# Fitting an antibody to a surface of aromatic rings and arginines

How can a binder cover exposed aromatic rings while accommodating the positive charges beside them? That is the problem posed by this site on a TfoX N-terminal domain-containing protein from Burkholderia, where phenylalanines and arginines mingle across strands and loops.

Target sequence: MSWQAEKAHGEEIAYRLAPLGKVEVARFFSGAAMRLDGVMFGFMSRGSLFLRVDDVNRPAFVAAGMGPFSYERPTRTVALEGYYETPADVLEDAGALFDWCRGAYRAALLAGVPKRKAKAVVKPASKPASKRTAKPVAKPAAKSPPKRNKI

Starting antibody Fv: VH: QVQLVQSGPEVKKPGASVKVSCKASGYTSTNYYISWVRQAPGQGLEWLGWINDHLRMKNYAQKFQGRVTMTTDTSTSTASMELRSLRSDDTAVYYCARKALFEDTILNAKNEDDANPWGQGTLVTVSS VL: DIQMTQSPVSLSASVGDRVTITCRASQSIHDDLNWYQQKPGRAPKLLIYYADNLVTGGPSRFSGRGSETEFSLTISSLQPEDFATYYCQQSDGFSFTFGQGTKLEIK

A model of the two together, with the target as the first chain:
């Protein structure tokens, strides 16, 4: 699918996300990045919206039967475990779309915090006790991410 | 402003490994990725791979699969590339470069050096 | 990985000449094609991105064209500082292969 087609799909989603804020669409590899305040929370690829996940919001994607974005290499399939496909019924419901994209934005804001290397079988969510250590930091950060004029 | 400073020249024997580092002060992984490119004497540019920790993504050129490892350390703003099982034809200048993830970062850059800065290059010589 | 083939491999021209360098991709890359300029002893510099976009501050005599598999870089009036090697690079998908380069020599 061409960049122009991905852009058009992204712009339609951005229009519907007006309550979340001014979502901007930018070219990102062969797809369309969905950004709020300069932070990419998802991207359009092959007509689907892929949203940033972490241990807090991934369970909802898994429960809906959704998986990570992947692409083929000559020798193997490579998956982007940080971005999961949005269910079609979420895309069609303005309230659900808002909630899921707000959760993806929170996850994207929290990304880049250094993480310890995973121990063998330990689940990330069970180890960090993320709710206590995170101290709902996404609430204040979501209001005023780093302001800058990227354009 | 991002400044990319690479580690110094290396001389290695065949079969050894080399690790080239690249310190990118002012680098943010939210808008950029780090790409590695080499150039053998008198030859063209050859892409080795790229990495972005924020996206949890990296990709190596097929030629270097199994021999190259790229990492970043956000606490030190350092990217590293390790090439193993060196051969004499791995003699080259190795560059790191910061690349924009998004088109508008390129459009809004003051100039090319702000949008797509390159390190100074690291000469790696492989000889017996 | 997608192969990129540049032609010519070298070119001699005079100041003021119009020159064109071509680049062919082994499969469609849409408009995901960059052009780099490299002078001896220096790192490459981005010149054109997404086939036809000149970087901010780049000389207006440089232009890019093309899509899918066929691309070109044109210098409308060659200047002495344009003596360099030029590379195309595809960025479609997640691999970033370069063409072989075109060495531009000024007579």
């Amino acid at each position: 699918m061409s960049w122009q087609a991905e852009k058009a799909h992204g712009e339609e989603i951005a229009y519907r996300l007006a309550p979340l804020g001014k979502v901007e669409v930018a070219r990102f590899f062969s797809g369309a990045a969905m950004r709020l305040d300069g932070v990419m929370f998802g991207f359009m690829s092959r007509g689907s919206l892929f949203l940033r996940v972490d241990d807090v919001n991934r369970p909802a994607f898994v429960a809906a039967g959704m998986g990570p974005f992947s692409y083929e290499r000559p020798t193997r399939t490579v998956a982007l475990e940080g971005y999961y496909e949005t269910p079609a019924d979420v895309l069609e419901d303005a309230g659900a779309l808002f909630d899921w994209c707000r959760g993806a934005y929170r996850a994207a804001l929290l990304a880049g915090v250094p993480k310890r290397k995973a121990k063998a079988v330990v689940k990330p969510a069970s180890k960090p006790a993320s709710k206590r250590t995170a101290k709902p930091v996404a609430k204040p950060a979501a209001k005023s991410p780093p302001k800058r004029n990227k354009i | 402003q991002v400044q990319l400073v690479q580690s110094g020249p290396e001389v290695k024997k065949p079969g050894a490994s080399v690790k080239v580092s690249c310190k990118a002060s002012g680098y943010t992984s939210t808008n950029y990725y780090i790409s590695w490119v080499r150039q053998a004497p008198g030859q063209g540019l050859e892409w080795l791979g790229w990495i972005n920790d924020h996206l949890r993504m990296k990709n190596y050129a097929q030629k270097f699969q199994g021999r190259v490892t790229m990492t970043t350390d956000t606490s030190t703003s350092t990217a590293s590339m390790e090439l193993r099982s060196l051969r004499s034809d791995d003699t080259a200048v190795y560059y790191c470069a910061r690349k924009a993830l998004f088109e508008d970062t390129i459009l809004n850059a003051k100039n090319e050096d702000d949008a797509n800065p390159w390190g100074q290059g690291t000469l790696v010589t492989v000889s017996s | 990985d997608i192969q990129m083939t540049q032609s010519p491999v070298s070119l001699s021209a005079s100041v003021g000449d119009r020159v064109t360098i071509t680049c062919r991709a082994s499969q469609s890359i849409h408009d995901d094609l960059n052009w780099y300029q490299q002078k001896p002893g220096r790192a490459p510099k981005l010149l054109i991105y997404y086939a036809d976009n000149l970087v901010t501050g780049g000389p207006s005599r440089f232009s890019g064209r093309g899509s899918e598999t066929e691309f070109s870089l044109t210098i409308s009036s060659l200047q002495p500082e344009d003596f360099a090697t030029y590379y195309c690079q595809q960025s479609d998908g997640f691999s970033f292969t370069f063409g072989q380069g075109t060495k531009l020599e000024i007579k």

All structures and binding effects here are computed predictions, not experimental measurements. Residues are numbered sequentially along each chain. Binder residues are marked heavy or light, and all others belong to the target. Each design is made from and compared with the reference, the best design so far.

## 1. Light F94V

What happens when valine replaces light Phe94 in CDR-L3?

The mutation is predicted to be strongly deleterious. The phenylalanine lies against the target's loop aromatics Phe29, Phe69 and Tyr71, which valine may be too short to reach. The variant yields no reliable pose, so this remains an inference. The starting design stays the reference.

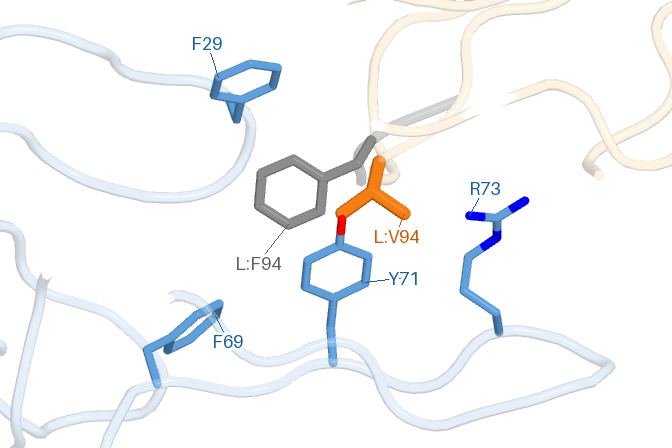
Light F94V, overlaid on the earlier pose, with the old side chain gray, the new orange, and target Phe29, Phe69 and Tyr71 blue. Throughout, dashed lines are the polar contacts of just the one model drawn; the description keeps to bonds found in a majority of the models.

## 2. Heavy F102P

How does proline fare in place of heavy Phe102 in CDR-H3?

It is expected to hurt badly and is discarded. The original ring covers a strand surface formed by Ala26, Phe28, Ala33, Arg35 and Met40. Proline offers less surface and could distort the backbone where heavy Glu103 pairs with Arg27, although the variant cannot be placed with confidence.

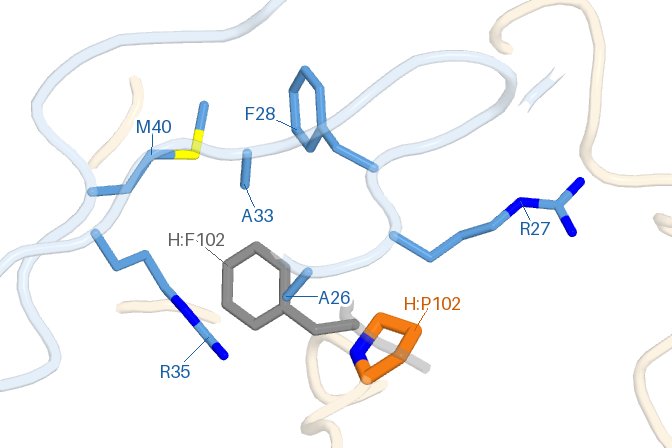
Heavy F102P with target Phe28, Ala33, Arg35 and Met40.

## 3. Heavy F102E

What does glutamate do at the same position?

A strongly deleterious effect is predicted, and the reference stands. No dependable pose emerges. Although Arg35 offers a possible charge partner, the patch is mostly nonpolar, and burying a carboxylate there is probably costly.

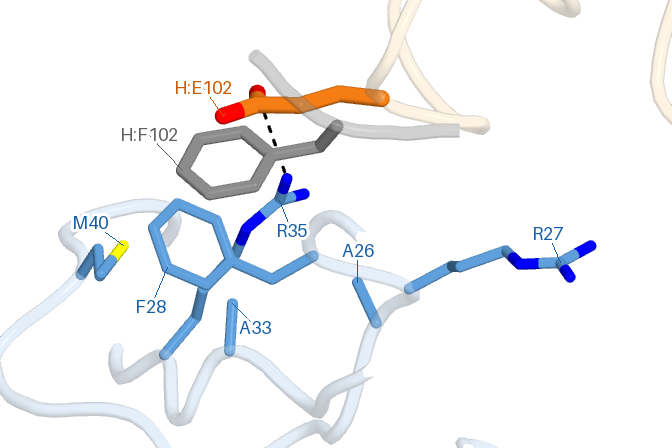
Heavy F102E with target Phe28, Arg35 and Met40.

## 4. Heavy N108L and light D92F

What follows from hydrophobic replacements for heavy Asn108 in CDR-H3 and light Asp92 in CDR-L3?

The pair is predicted to be roughly neutral and is not kept. Heavy position 108 has no consistent target contact before or after. Light Phe92 rests against Ser30, which the aspartate only grazes, but light Asp32 loses its salt bridge to Arg27. Gain and loss may cancel.

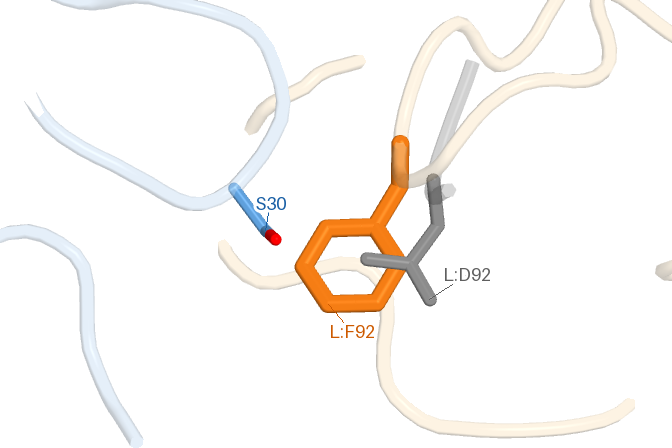
Light D92F with target Ser30.

## 5. Heavy H54T

How does threonine compare with heavy His54 in CDR-H2?

This mutation is predicted to be beneficial, and the design becomes the reference. The backbone hydrogen bond to Arg52 survives, while contact with Ala111 goes. Elsewhere, heavy Leu101 meets Phe29 and light Gly93 gains a backbone hydrogen bond to Ser30, though heavy Gln65 loses its bond to Arg76. The benefit may come from closer seating against the Phe29 loop.

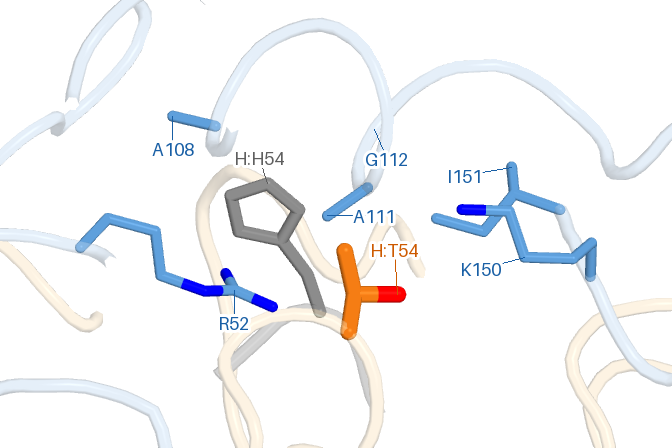
Heavy H54T with target Arg52, Ala108 and Ala111.

## 6. Heavy W50F

What is the effect of exchanging heavy Trp50 in CDR-H2 for phenylalanine?

The exchange is expected to help and is carried forward. Tryptophan touches Phe29, whereas the smaller ring makes no lasting target contact. The binder shifts, gaining hydrogen bonds from heavy Leu55 to Tyr83 and from heavy Asn59 and heavy Tyr60 to Arg76, while losing the one from light Gly93 to Ser30. Removing bulk plausibly allows a better overall fit.

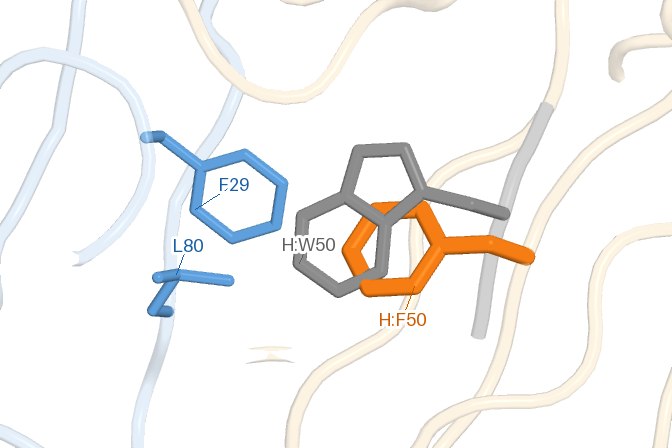
Heavy W50F with target Phe29 and Leu80.

## 7. Heavy K99G and light H30Y

What if heavy Lys99 in CDR-H3 becomes glycine and light His30 in CDR-L1 becomes tyrosine?

Together they are predicted to be beneficial, and both enter the reference. Where histidine only brushes Met1 and Ser2, light Tyr30 lies against both and hydrogen-bonds to the Met1 backbone. Light Asp32 also gains a hydrogen bond to Ser30, and light Tyr50 reaches Phe29. Neither residue at heavy position 99 steadily touches the target, but glycine could alter the loop's flexibility, so the credit cannot be divided.

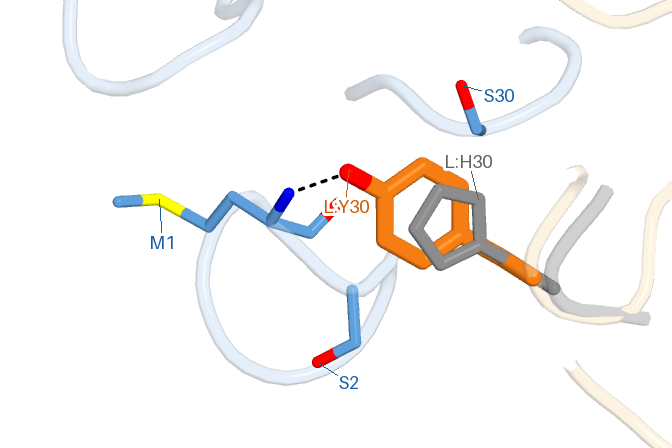
Light H30Y with target Met1, Ser2 and Ser30.

## 8. Heavy F102I

How does isoleucine compare with heavy Phe102?

It is predicted to be strongly deleterious, so phenylalanine stays. Isoleucine retains Phe28 and Arg35 and picks up Ala26, but loses Ala33 and Met40. Heavy Leu55 also leaves Met40, and heavy Gln62 loses a hydrogen bond to Thr75. Taken with proline and glutamate, this suggests that the patch needs a broad, flat ring and that hydrophobicity alone is insufficient.

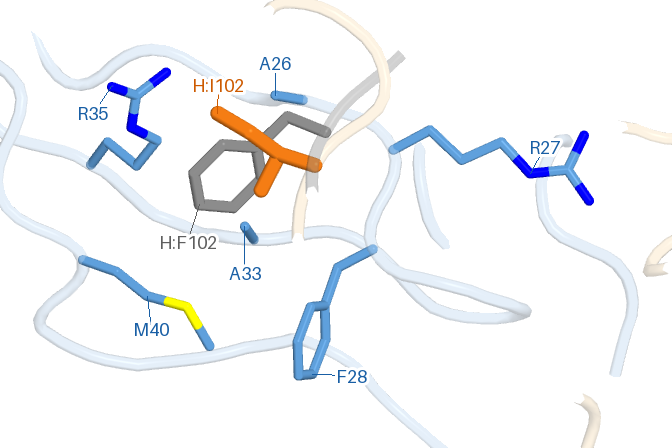
Heavy F102I with target Ala26, Phe28, Ala33, Arg35 and Met40.

## 9. Heavy R56W

What comes of replacing heavy Arg56 in CDR-H2 with tryptophan?

Little change is expected, and the reference stands. Tryptophan removes a positive charge near Arg52 and Arg58 while preserving contact with Arg52 and Gly82, and heavy Leu55 gains a backbone hydrogen bond to Arg52. These favorable-looking contacts do not explain the neutral result.

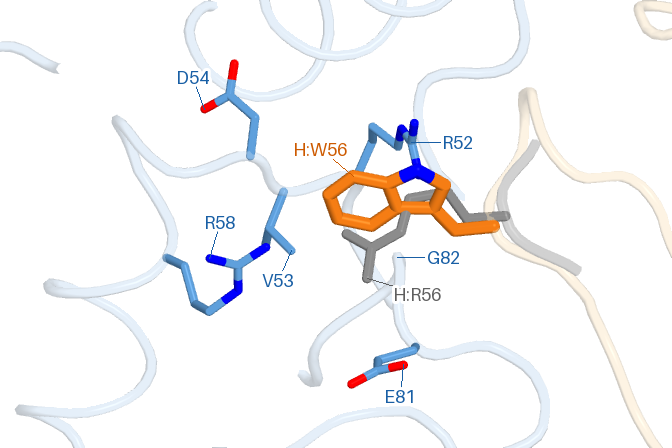
Heavy R56W with target Arg52, Arg58 and Gly82.

## 10. Heavy T54W and light F94R

How do tryptophan at heavy position 54 and arginine at light position 94 behave together?

The combination is predicted to be about neutral and is set aside. In a shifted pose, heavy Trp54 keeps the Arg52 bond, contacts Met40, and adds packing and hydrogen bonds with Ala108 and Ala111. Light Arg94 touches Tyr71, giving up the phenylalanine's contacts with Phe28, Phe29, Phe69 and Leu80. One mutation may offset the other, but neither is tested alone.

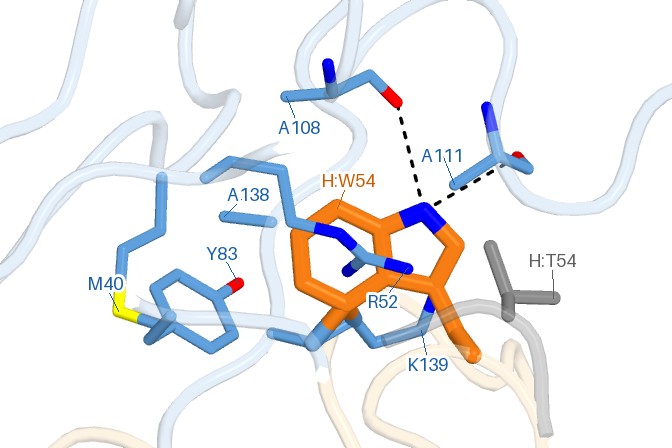
Heavy T54W with target Met40, Arg52, Ala108 and Ala111.

## 11. Heavy L55D and light G93S

What happens when aspartate replaces heavy Leu55 in CDR-H2 and serine replaces light Gly93 in CDR-L3?

The predicted effect is close to neutral, and neither is retained. Heavy Asp55 gives up the leucine's nonpolar contact with Met40, while light Ser93 gains packing and a backbone hydrogen bond with Tyr71. Heavy Arg56 forms a salt bridge with Glu81, but hydrogen bonds to Thr75 and Ser30 disappear. The exchanges appear to balance.

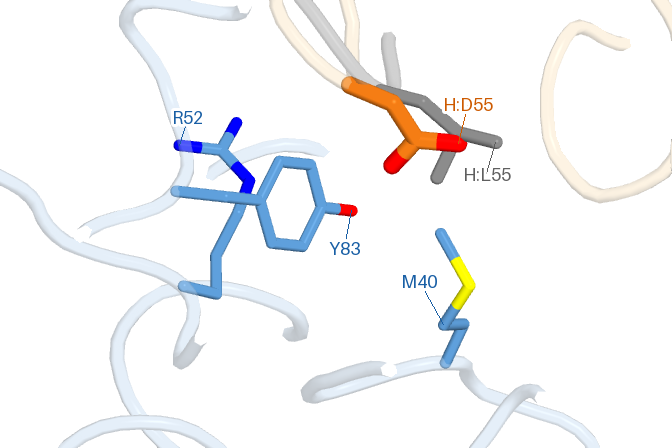
Heavy L55D with target Met40, Arg52 and Tyr83.

## 12. Light D92N

What does swapping light Asp92 for uncharged asparagine do?

It is expected to make little difference, so aspartate remains. The position loses its hydrogen bond to Ser30, and the binder moves, separating light Asp32 from its hydrogen-bonding partner Ser30 and light Tyr30 from Ser2. The contacts leave unclear why these losses cost so little.

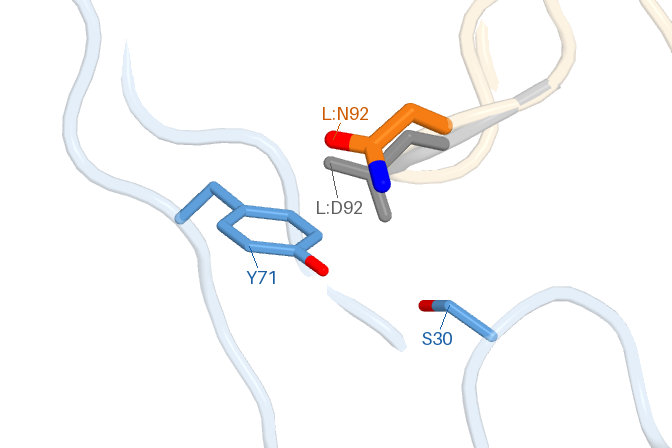
Light D92N with target Ser30 and Tyr71.

## 13. Heavy Y33V

How does valine fare in place of heavy Tyr33 in CDR-H1?

This mutation is expected to hurt considerably and is dropped. Tyrosine presses against Phe29, while valine has no stable target contact. The pose shifts and heavy Phe50 meets Phe29, but light Tyr50 loses both its packing and its hydrogen bond there, and light Asp32 loses a bond to Ser30. Heavy Tyr33 probably helps hold this target loop between the two chains.

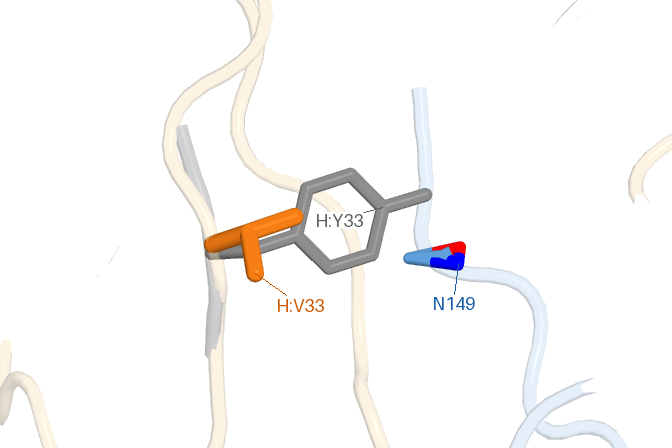
Heavy Y33V, with the earlier binder overlaid on the new pose and target Asn149 drawn.

## 14. Light D32E

What results from lengthening light Asp32 in CDR-L1 to glutamate?

The mutation is predicted to be essentially neutral and is not adopted. Glutamate keeps the hydrogen bonds to Ser30 and adds contact with Phe29, but gives up the Arg27 salt bridge. The pose shifts, and light Tyr30 leaves Ser2. The added packing may compensate for these losses.

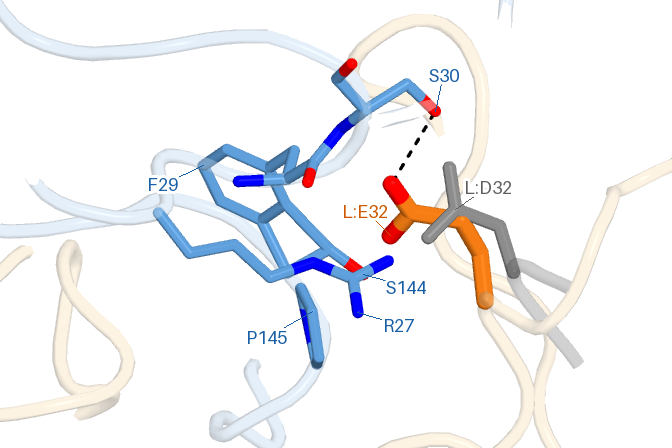
Light D32E with target Arg27, Phe29 and Ser30.

## What this target wants from a binder

The best design is design 7, carrying heavy W50F, H54T and K99G with light H30Y. It is predicted to bind far better than the start, with a confidently modelled interface.

Its sequence: VH: QVQLVQSGPEVKKPGASVKVSCKASGYTSTNYYISWVRQAPGQGLEWLGFINDTLRMKNYAQKFQGRVTMTTDTSTSTASMELRSLRSDDTAVYYCARGALFEDTILNAKNEDDANPWGQGTLVTVSS VL: DIQMTQSPVSLSASVGDRVTITCRASQSIYDDLNWYQQKPGRAPKLLIYYADNLVTGGPSRFSGRGSETEFSLTISSLQPEDFATYYCQQSDGFSFTFGQGTKLEIK

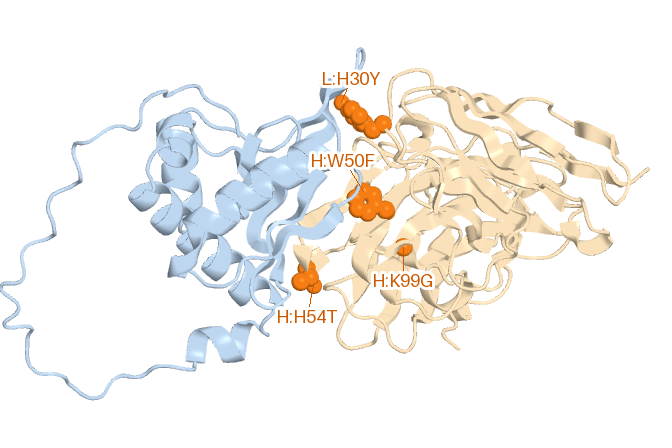
The final complex, with the target pale blue, the binder pale orange and side chains that differ from the start as orange spheres.

The predictions favor aromatic rings at two places: heavy Phe102 on the strand patch around Phe28 and Met40, and heavy Tyr33 with light Phe94 around Phe29. Nearby, light Asp31 and light Asp32 pair with Arg27, and heavy Asp104 with Arg35, although the light Asp32 bridge appears dispensable.

The predictions also favor the smaller phenylalanine and threonine at heavy positions 50 and 54, and light Tyr30 together with heavy Gly99. Heavy position 56 and light positions 32 and 92 tolerate the replacements tried. They argue against proline, glutamate or isoleucine at heavy position 102, and against trimming heavy Tyr33 or light Phe94 to valine.